Target, the HD region of a metal dependent phosphohydrolase from Paenibacillus: MKVIYSKWHNNYDELVVGQEYGAQYYKKGWLLIGTVLYREDCFKIVNNLNKAISIASTMHNGQLDKGGNPYILHPLRVMMNLKSNEEQIVAVLHDILEDTTMTEEKLSEDFTDQIIDAVIALTRQENETYWEFIARCKQNELARTVKIADIEDNMDLSRLEKPTKKDYDRVKKYKKALIELKESISIEI

Starting nanobody, numbered sequentially along its chain: QVQLQESGGGLVQAGGSLRLSCAASGITISGNPMAWYRQTPGKQRERIAIISAGGRTDYVDSVKGRFTISRDDAKNTMYLQMNSLIPEDTAVYYCNLKIRDGGDKDYFWGRGTQVTVSS

Predicted structure:
């Protein structure tokens, strides 16, 4: 797991306050970092996937998708199509600022700026056109990767009982957006 | 046809209370977040309270502790209880319903109700 050394201790001279460390839970009140035991209360655990899933499930409670299913299933499906810890955390949280009362400040208690910046990049602004939003997603590699998976999930009309013309038109737009997001990579030969 | 209709506005003395209602027709509010906005002449519309589908709430500092947003999904209606009103609360109040349509959103607005707080 990842931790930040957040509370200075006079016996921990080898550590730097604010720096991230890989840690293992050793026993109640103690973390193992490298070969040394440190008091757990001097650190802040960050970027925990289970915490991200718990937050997303709690904050989306009661929200339904167009098909009448629990909305949380969409972030979970997007998360499950991705591999890295950071990708999965961003995916499960990607609608939390847009759809819930969650704030950037509250998210910063559990997640690094890299995660929060990606979630912000995935949050459409009020004066932003759809294509301006897609362009902004492309500027953040983590957000771009998650947005591709998000669009692929939103293109799946099989979860709707009776897809309409509007639904099929939306899929055409999404296919174009998907091409645009994937073409943000340098021209390949 | 989707319609949002605000009611409960009017003239009230400072220190008084009002309860605004927003009744939705042509769409269910269940499963969707809602909000109250207000606008004074010459200023941009401000979101003052939000309620999630699950009933979680948040407020801007200027109304926190005085206003309470609530919802009754069975009645397809959102409310704003406004206590300890001050003249600065004078504005047109709008209800808002945000509906997801795939990866897109549709926004629905009421026509607004006037609240006037006299000193």
């Amino acid at each position: 797991m990842k931790v930040i050394y957040s509370k200075w201790h006079n016996n921990y001279d080898e550590l730097v306050v604010g720096q991230e460390y890989g840690a293992q839970y050793y026993k109640k009140g103690w973390l193992l970092i490298g070969t040394v035991l440190y008091r757990e209360d001097c650190f802040k655990i960050v970027n925990n996937l289970n915490k991200a899933i718990s937050i997303a499930s709690t904050m989306h409670n009661g929200q339904l998708d167009k098909g009448g299913n629990p909305y949380i299933l969409h972030p979970l499906r997007v998360m499950m199509n991705l591999k890295s810890n950071e990708e999965q955390i961003v995916a499960v949280l990607h609608d939390i600022l847009e759809d819930t009362t969650m704030t950037e400040e509250k998210l910063s208690e559990d997640f690094t700026d890299q995660i929060i910046d990606a979630v912000i990049a995935l949050t459409r602004q009020e004066n932003e056109t759809y294509w301006e939003f897609i362009a902004r997603c492309k500027q953040n590699e983590l957000a771009r990767t998650v947005k591709i998976a998000d669009i692929e999930d939103n293109m799946d009309l099989s979860r709707l009982e009776k897809p309409t013309k509007k639904d099929y038109d939306r899929v055409k737009k999404y296919k174009k957006a998907l091409i645009e997001l994937k073409e943000s990579i340098s021209i390949e030969i | 046809q989707v319609q949002l209709q605000e009611s409960g506005g009017g003239l009230v003395q400072a220190g008084g209370s009002l309860r605004l209602s927003c009744a939705a027709s042509g769409i269910t509010i269940s499963g969707n977040p809602m909000a109250w906005y207000r606008q004074t002449p010459g200023k941009q519309r401000e979101r003052i309270a939000i309620i999630s589908a699950g009933g979680r709430t948040d407020y801007v500092d200027s109304v926190k502790g005085r206003f309470t947003i609530s919802r009754d999904d069975a009645k397809n209606t959102m409310y704003l209880q406004m206590n300890s009103l001050i003249p600065e609360d004078t504005a047109v109040y709008y209800c808002n319903l945000k509906i997801r349509d795939g990866g897109d959103k549709d926004y629905f607005w009421g026509r607004g109700t006037q609240v006037t707080v006299s000193s």

All structures and binding outcomes here are computed predictions, and none has been measured.

## Mutant 1: G31S+A53S

Should the binder carry G31S+A53S, its predicted affinity falls sharply. In CDR1, S31 rests against target L64 but loses the backbone hydrogen bond that glycine makes with it. In CDR2, S53 gains a hydrogen bond to the target's Q63 backbone and gives up packing against G62. The lost backbone pairing may matter, but neither change is tested alone.

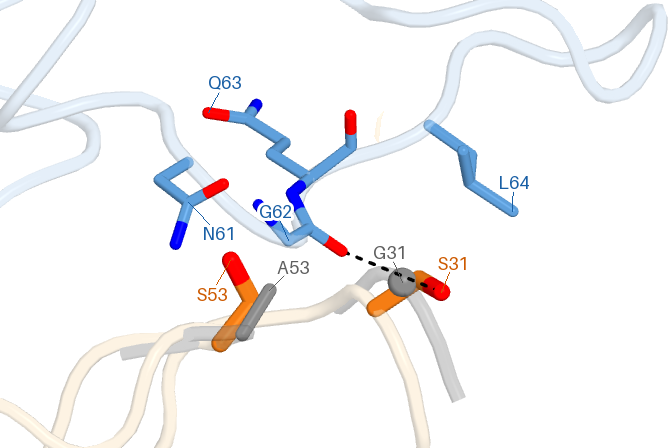
G31S and A53S beside target N61, G62, Q63 and L64, with old side chains gray, new ones orange and target residues blue. Each close-up shows one of several predicted models, with close polar atoms joined by dashes; the text goes by what most predictions agree on, which may be fewer bonds.

## Mutant 2: I50T+G103A

After I50T+G103A, predicted affinity is lower. Binder position 50 only grazes target T101 either way. In CDR3, A103 keeps the backbone hydrogen bond to target Y174 and adds packing against N154 and Y174. However, binder K105 loses its bonds to target D99 and the E98 backbone, suggesting that the loop shifts.

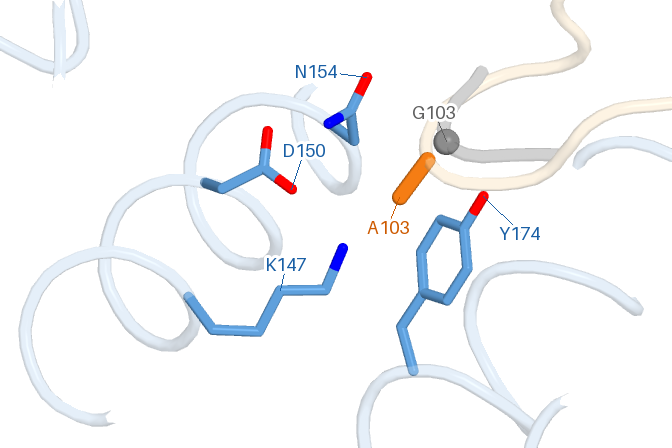
G103A near target D150, N154 and Y174.

## Mutant 3: R100L+D104W

The changes are R100L+D104W, and the predicted outcome is a large decline in binding. In the baseline, binder R100 forms salt bridges with target D95 and D99, and binder D104 with target K173. Hydrophobic replacements cannot make these pairs, a plausible cost, though the mutant's placement is too uncertain to read new contacts.

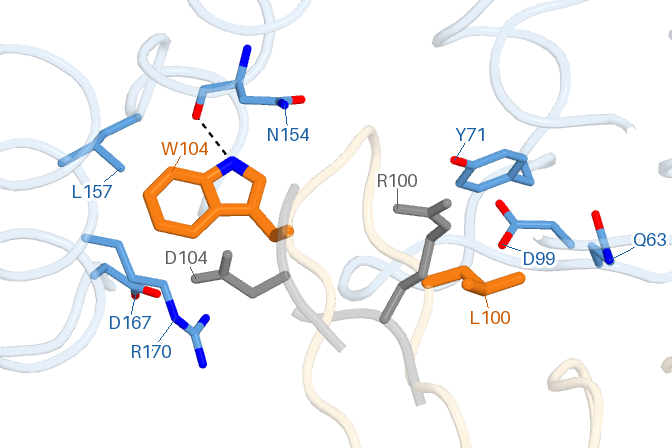
R100L and D104W with target Y71, D99, N154 and R170.

## Mutant 4: I50L+G103L

The I50L+G103L mutant is predicted to bind worse. Binder L50 lies against target T100 and T101, while binder L103 reaches target N154, M155, L157, D167 and Y174. The added packing apparently fails to offset lost hydrogen bonds, including those from binder G54 and K105 to the backbones of target N61 and E98.

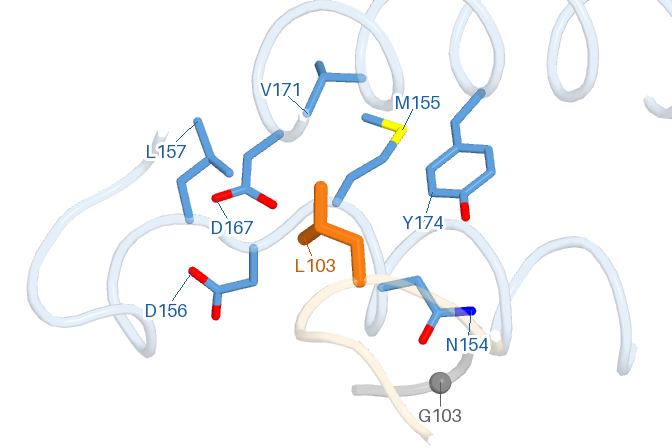
G103L among target N154, M155, L157 and Y174, with the old binder laid onto the new pose.

## Mutant 5: I29F+D58L+G102P

With I29F+D58L+G102P, affinity is expected to fall. Binder position 29 still makes no lasting contact, and L58 adds target T103 to the existing T101 contact. Binder P102 meets target L160, but its neighbor G103 loses the hydrogen bond to target Y174. Proline's rigid backbone may constrain CDR3 unfavorably.

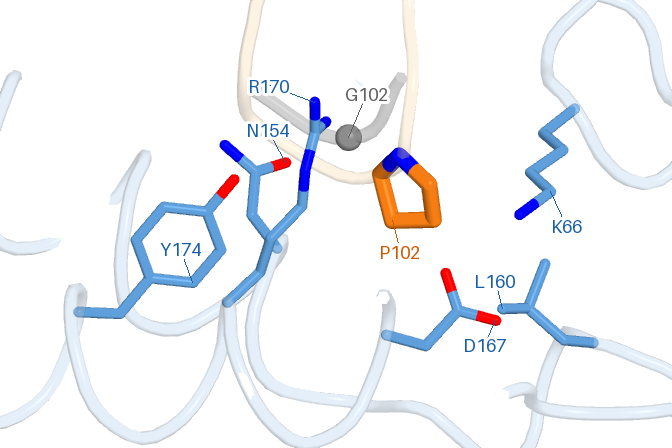
G102P near target L160, R170 and Y174.

## Mutant 6: R56D+G102T+K105R

After R56D+G102T+K105R, predicted affinity is about the same, and the baseline stays. Binder D56 gives up the contact with target M59, while binder T102 takes over G103's backbone hydrogen bond to target Y174. R105 preserves the binder's salt bridges to target E98 and D99, so the polar contacts largely survive.

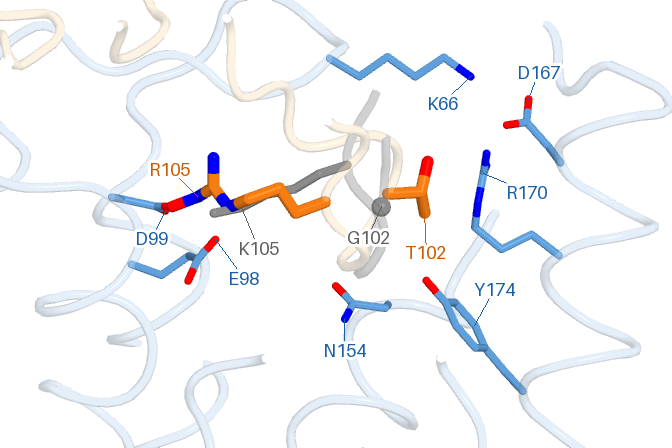
K105R and G102T with target E98, D99, N154 and Y174.

## Mutant 7: G54Q+G103N

The binder receives G54Q+G103N, and modelled binding declines steeply. Binder Q54 touches target N61 but loses glycine's backbone hydrogen bond to it. Binder N103 gains a hydrogen bond to target D150 and packing against I151, N154 and Y174. These gains do not explain the decline; one or both loops may need glycine's flexibility.

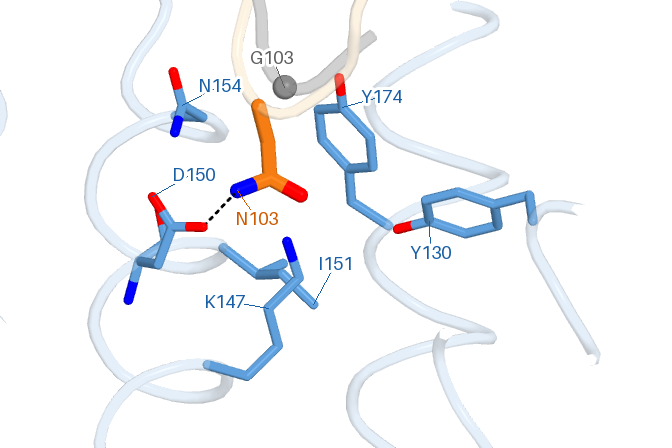
G103N among target D150, I151, N154 and Y174.

## Mutant 8: N32Y+I99V

The N32Y+I99V mutant is predicted to bind better and becomes the baseline. Binder Y32 lies against target L64, where asparagine has no stable contact, while binder position 99 remains unengaged. Binder P33 also gains packing against target Q63 and D99, and framework R45 against target E126. This broader contact may outweigh polar bonds lost by binder G103 and K105, though neither change can be credited alone.

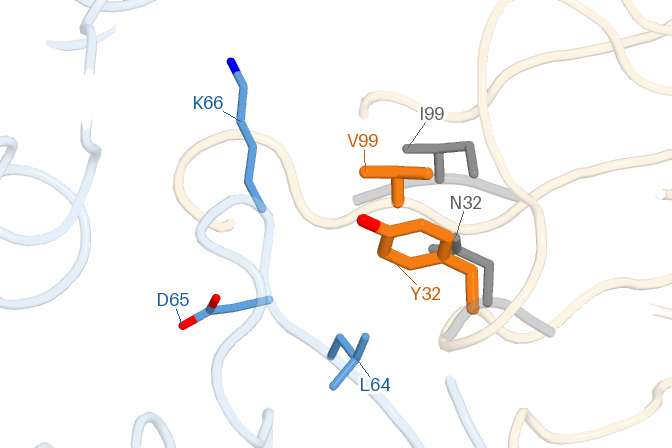
N32Y and I99V near target L64, D65 and K66.

## Mutant 9: Y32W+R100F

Should the binder carry Y32W+R100F, its predicted affinity drops greatly. Binder W32 only brushes target L64 and D65. Binder F100 sits against target Q63 and D99, without arginine's Y71 packing or salt bridges to D95 and D99. An uncharged ring probably suits this acidic site poorly.

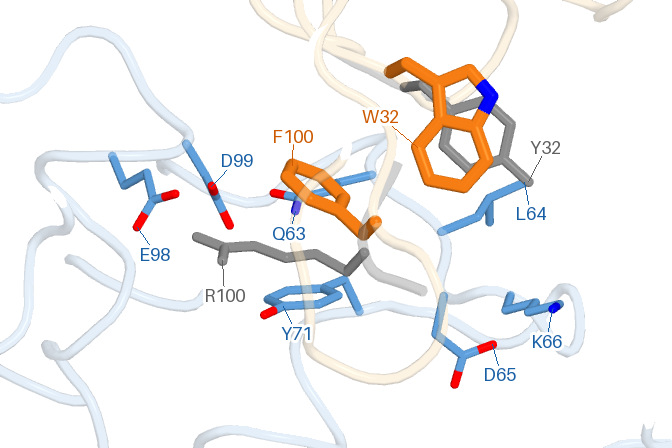
R100F and Y32W with target Q63, L64, Y71 and D99.

## Mutant 10: G102N+K105R+D106E

After G102N+K105R+D106E, computed affinity is essentially unchanged, and the baseline stays. Binder N102 keeps the backbone hydrogen bond to target Y174, and the longer E106 pairs with target K66 as well as K166. Against that, binder R105 leaves target E98 and sits near the target's like-charged R124. Gains and losses may cancel.

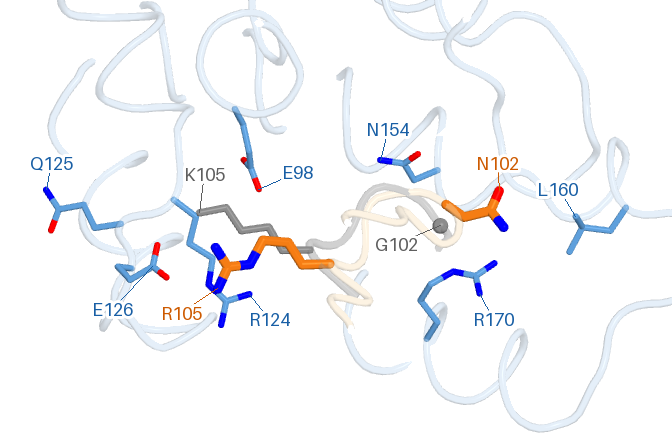
K105R and G102N with target E98, R124 and R170.

## Mutant 11: P33N+I50R+D101Q

The changes are P33N+I50R+D101Q, and predicted binding declines sharply. Binder N33 and R50 trade packing for hydrogen bonds to the backbones of target D99 and T100. Binder Q101 loses salt bridges to target K66, K166 and R170, although it hydrogen-bonds to R170. Lost packing, lost charge pairing or both could be responsible.

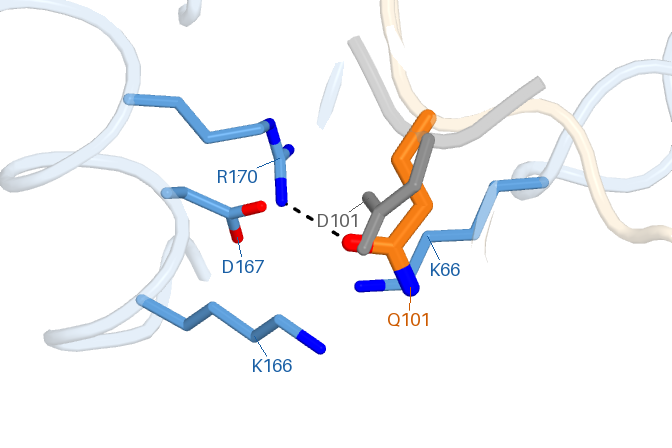
D101Q among target K66, K166, D167 and R170.

## Mutant 12: R56D+D106E+Y107D

The R56D+D106E+Y107D mutant is predicted to bind better and becomes the baseline. Binder E106 forms salt bridges with target K66, K166 and R170, where aspartate reaches only K166, while binder D101 releases both lysines. Binder D104 gains a hydrogen bond to target N154.

Glutamate's reach may help, but D106E brings no net gain in mutant 10. The other changes offer no obvious explanation: binder D56 loses target M59, and binder D107 replaces tyrosine's hydrogen bond and packing at target E98 with a nearby like charge.

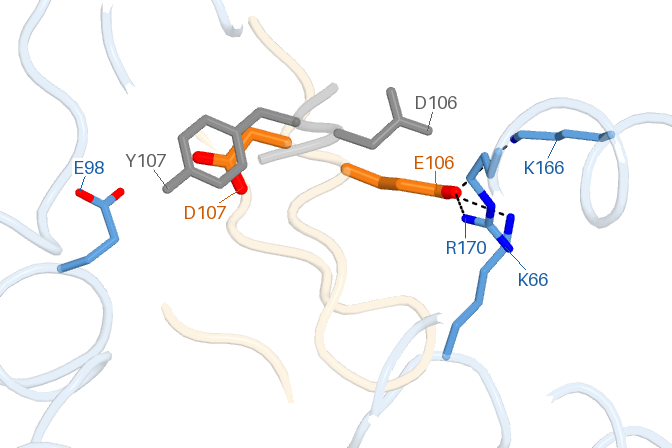
D106E and Y107D with target K66, E98, K166 and R170.

## Mutant 13: G31V+R100Q+G102N

With G31V+R100Q+G102N, affinity is expected to fall. Binder V31 retains the backbone pairing with target L64, and binder N102 adds hydrogen bonds to target N154 and R159. Binder Q100 still meets target Y71 and hydrogen-bonds to D99, but a neutral amide cannot replace arginine's salt bridges, which is the likely cost.

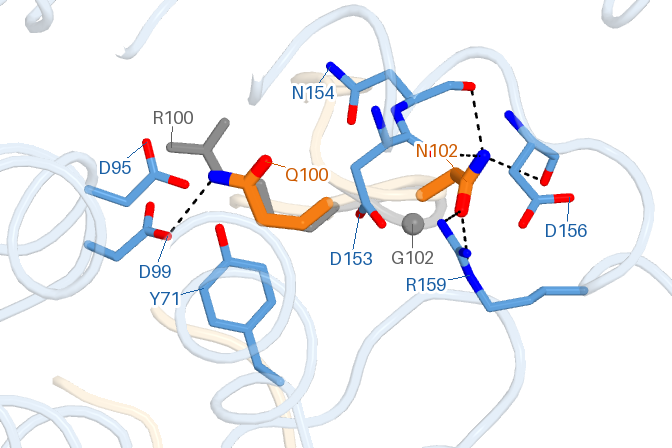
R100Q and G102N with target Y71, D95, D99, N154 and R159.

## Mutant 14: R100L+G102E

After R100L+G102E, predicted affinity is much lower. Binder L100 keeps the backbone pairing with target K66 and contacts Q63, Y71 and D99, but offers the target's aspartates no charge partner. Binder E102 only skims target N154 and R170, apparently giving little in return.

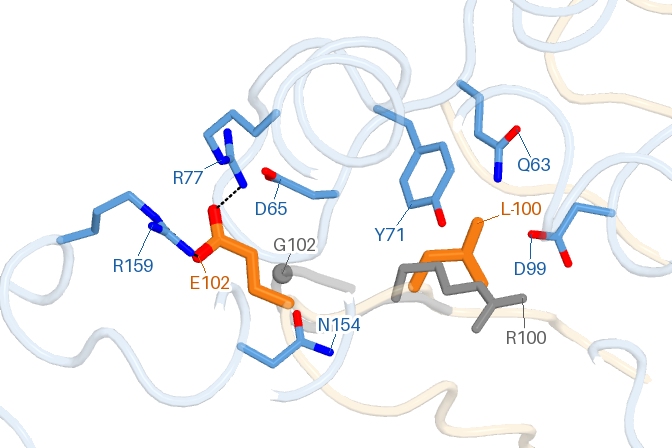
R100L and G102E with target Q63, Y71, D99 and N154.

## Mutant 15: G31H+D101Q+D104Q

The binder receives G31H+D101Q+D104Q, with little change in predicted binding, so the baseline stays. Binder H31 keeps the backbone pairing with target L64 and adds a hydrogen bond to the G62 backbone. Both glutamines forfeit salt bridges to target R170, though Q104 hydrogen-bonds to it and Q101 removes a like charge near target D167. Binder K105 takes over R100's bridge to target D95, perhaps helping to balance the exchange.

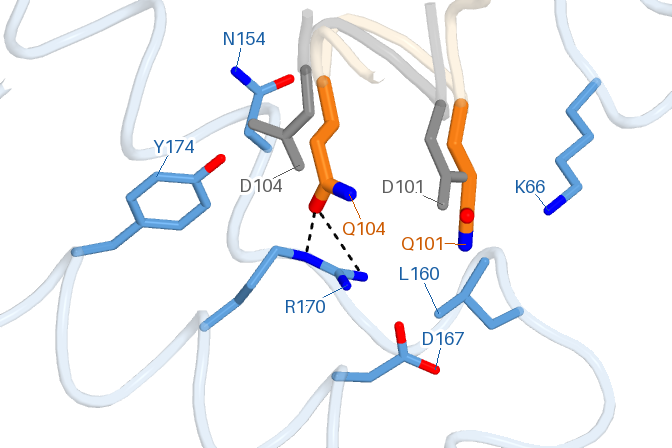
D104Q and D101Q with target N154, L160, D167 and R170.

## What the target wants

The best design is mutant 12, which carries N32Y+R56D+I99V+D106E+Y107D and is predicted to bind far better than the starting nanobody.

Final sequence: QVQLQESGGGLVQAGGSLRLSCAASGITISGYPMAWYRQTPGKQRERIAIISAGGDTDYVDSVKGRFTISRDDAKNTMYLQMNSLIPEDTAVYYCNLKVRDGGDKEDFWGRGTQVTVSS

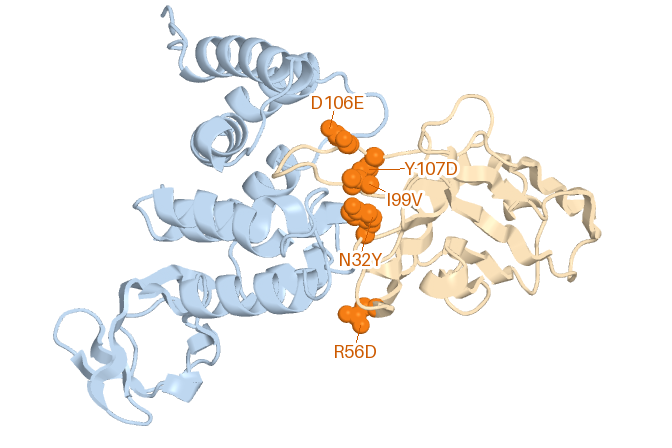
The final complex, with the target pale blue, the binder pale orange and side chains that differ from the start as orange spheres.

The predictions favor a CDR3 that complements two oppositely charged patches. On the acidic side, binder R100 pairs with target D95 and D99 while lying against Y71, and binder K98 and K105 pair with target E98. On the basic side, binder E106 reaches target K66, K166 and R170. Binder D101 and D104 also pair with R170, but tolerate glutamine when accompanied by G31H.

Around this core, the predictions favor backbone pairing between binder position 31 and target L64, with nonpolar packing from binder P33, I50 and A53. N32Y+I99V and R56D+D106E+Y107D are supported only as sets, and Y32 no longer packs against target L64 in the final complex.

The predictions argue most against replacing binder R100 with an uncharged residue, especially a hydrophobic one. Every mutant that replaces binder G103 or I50 also fares worse, even when it gains contacts, although these changes always come with others.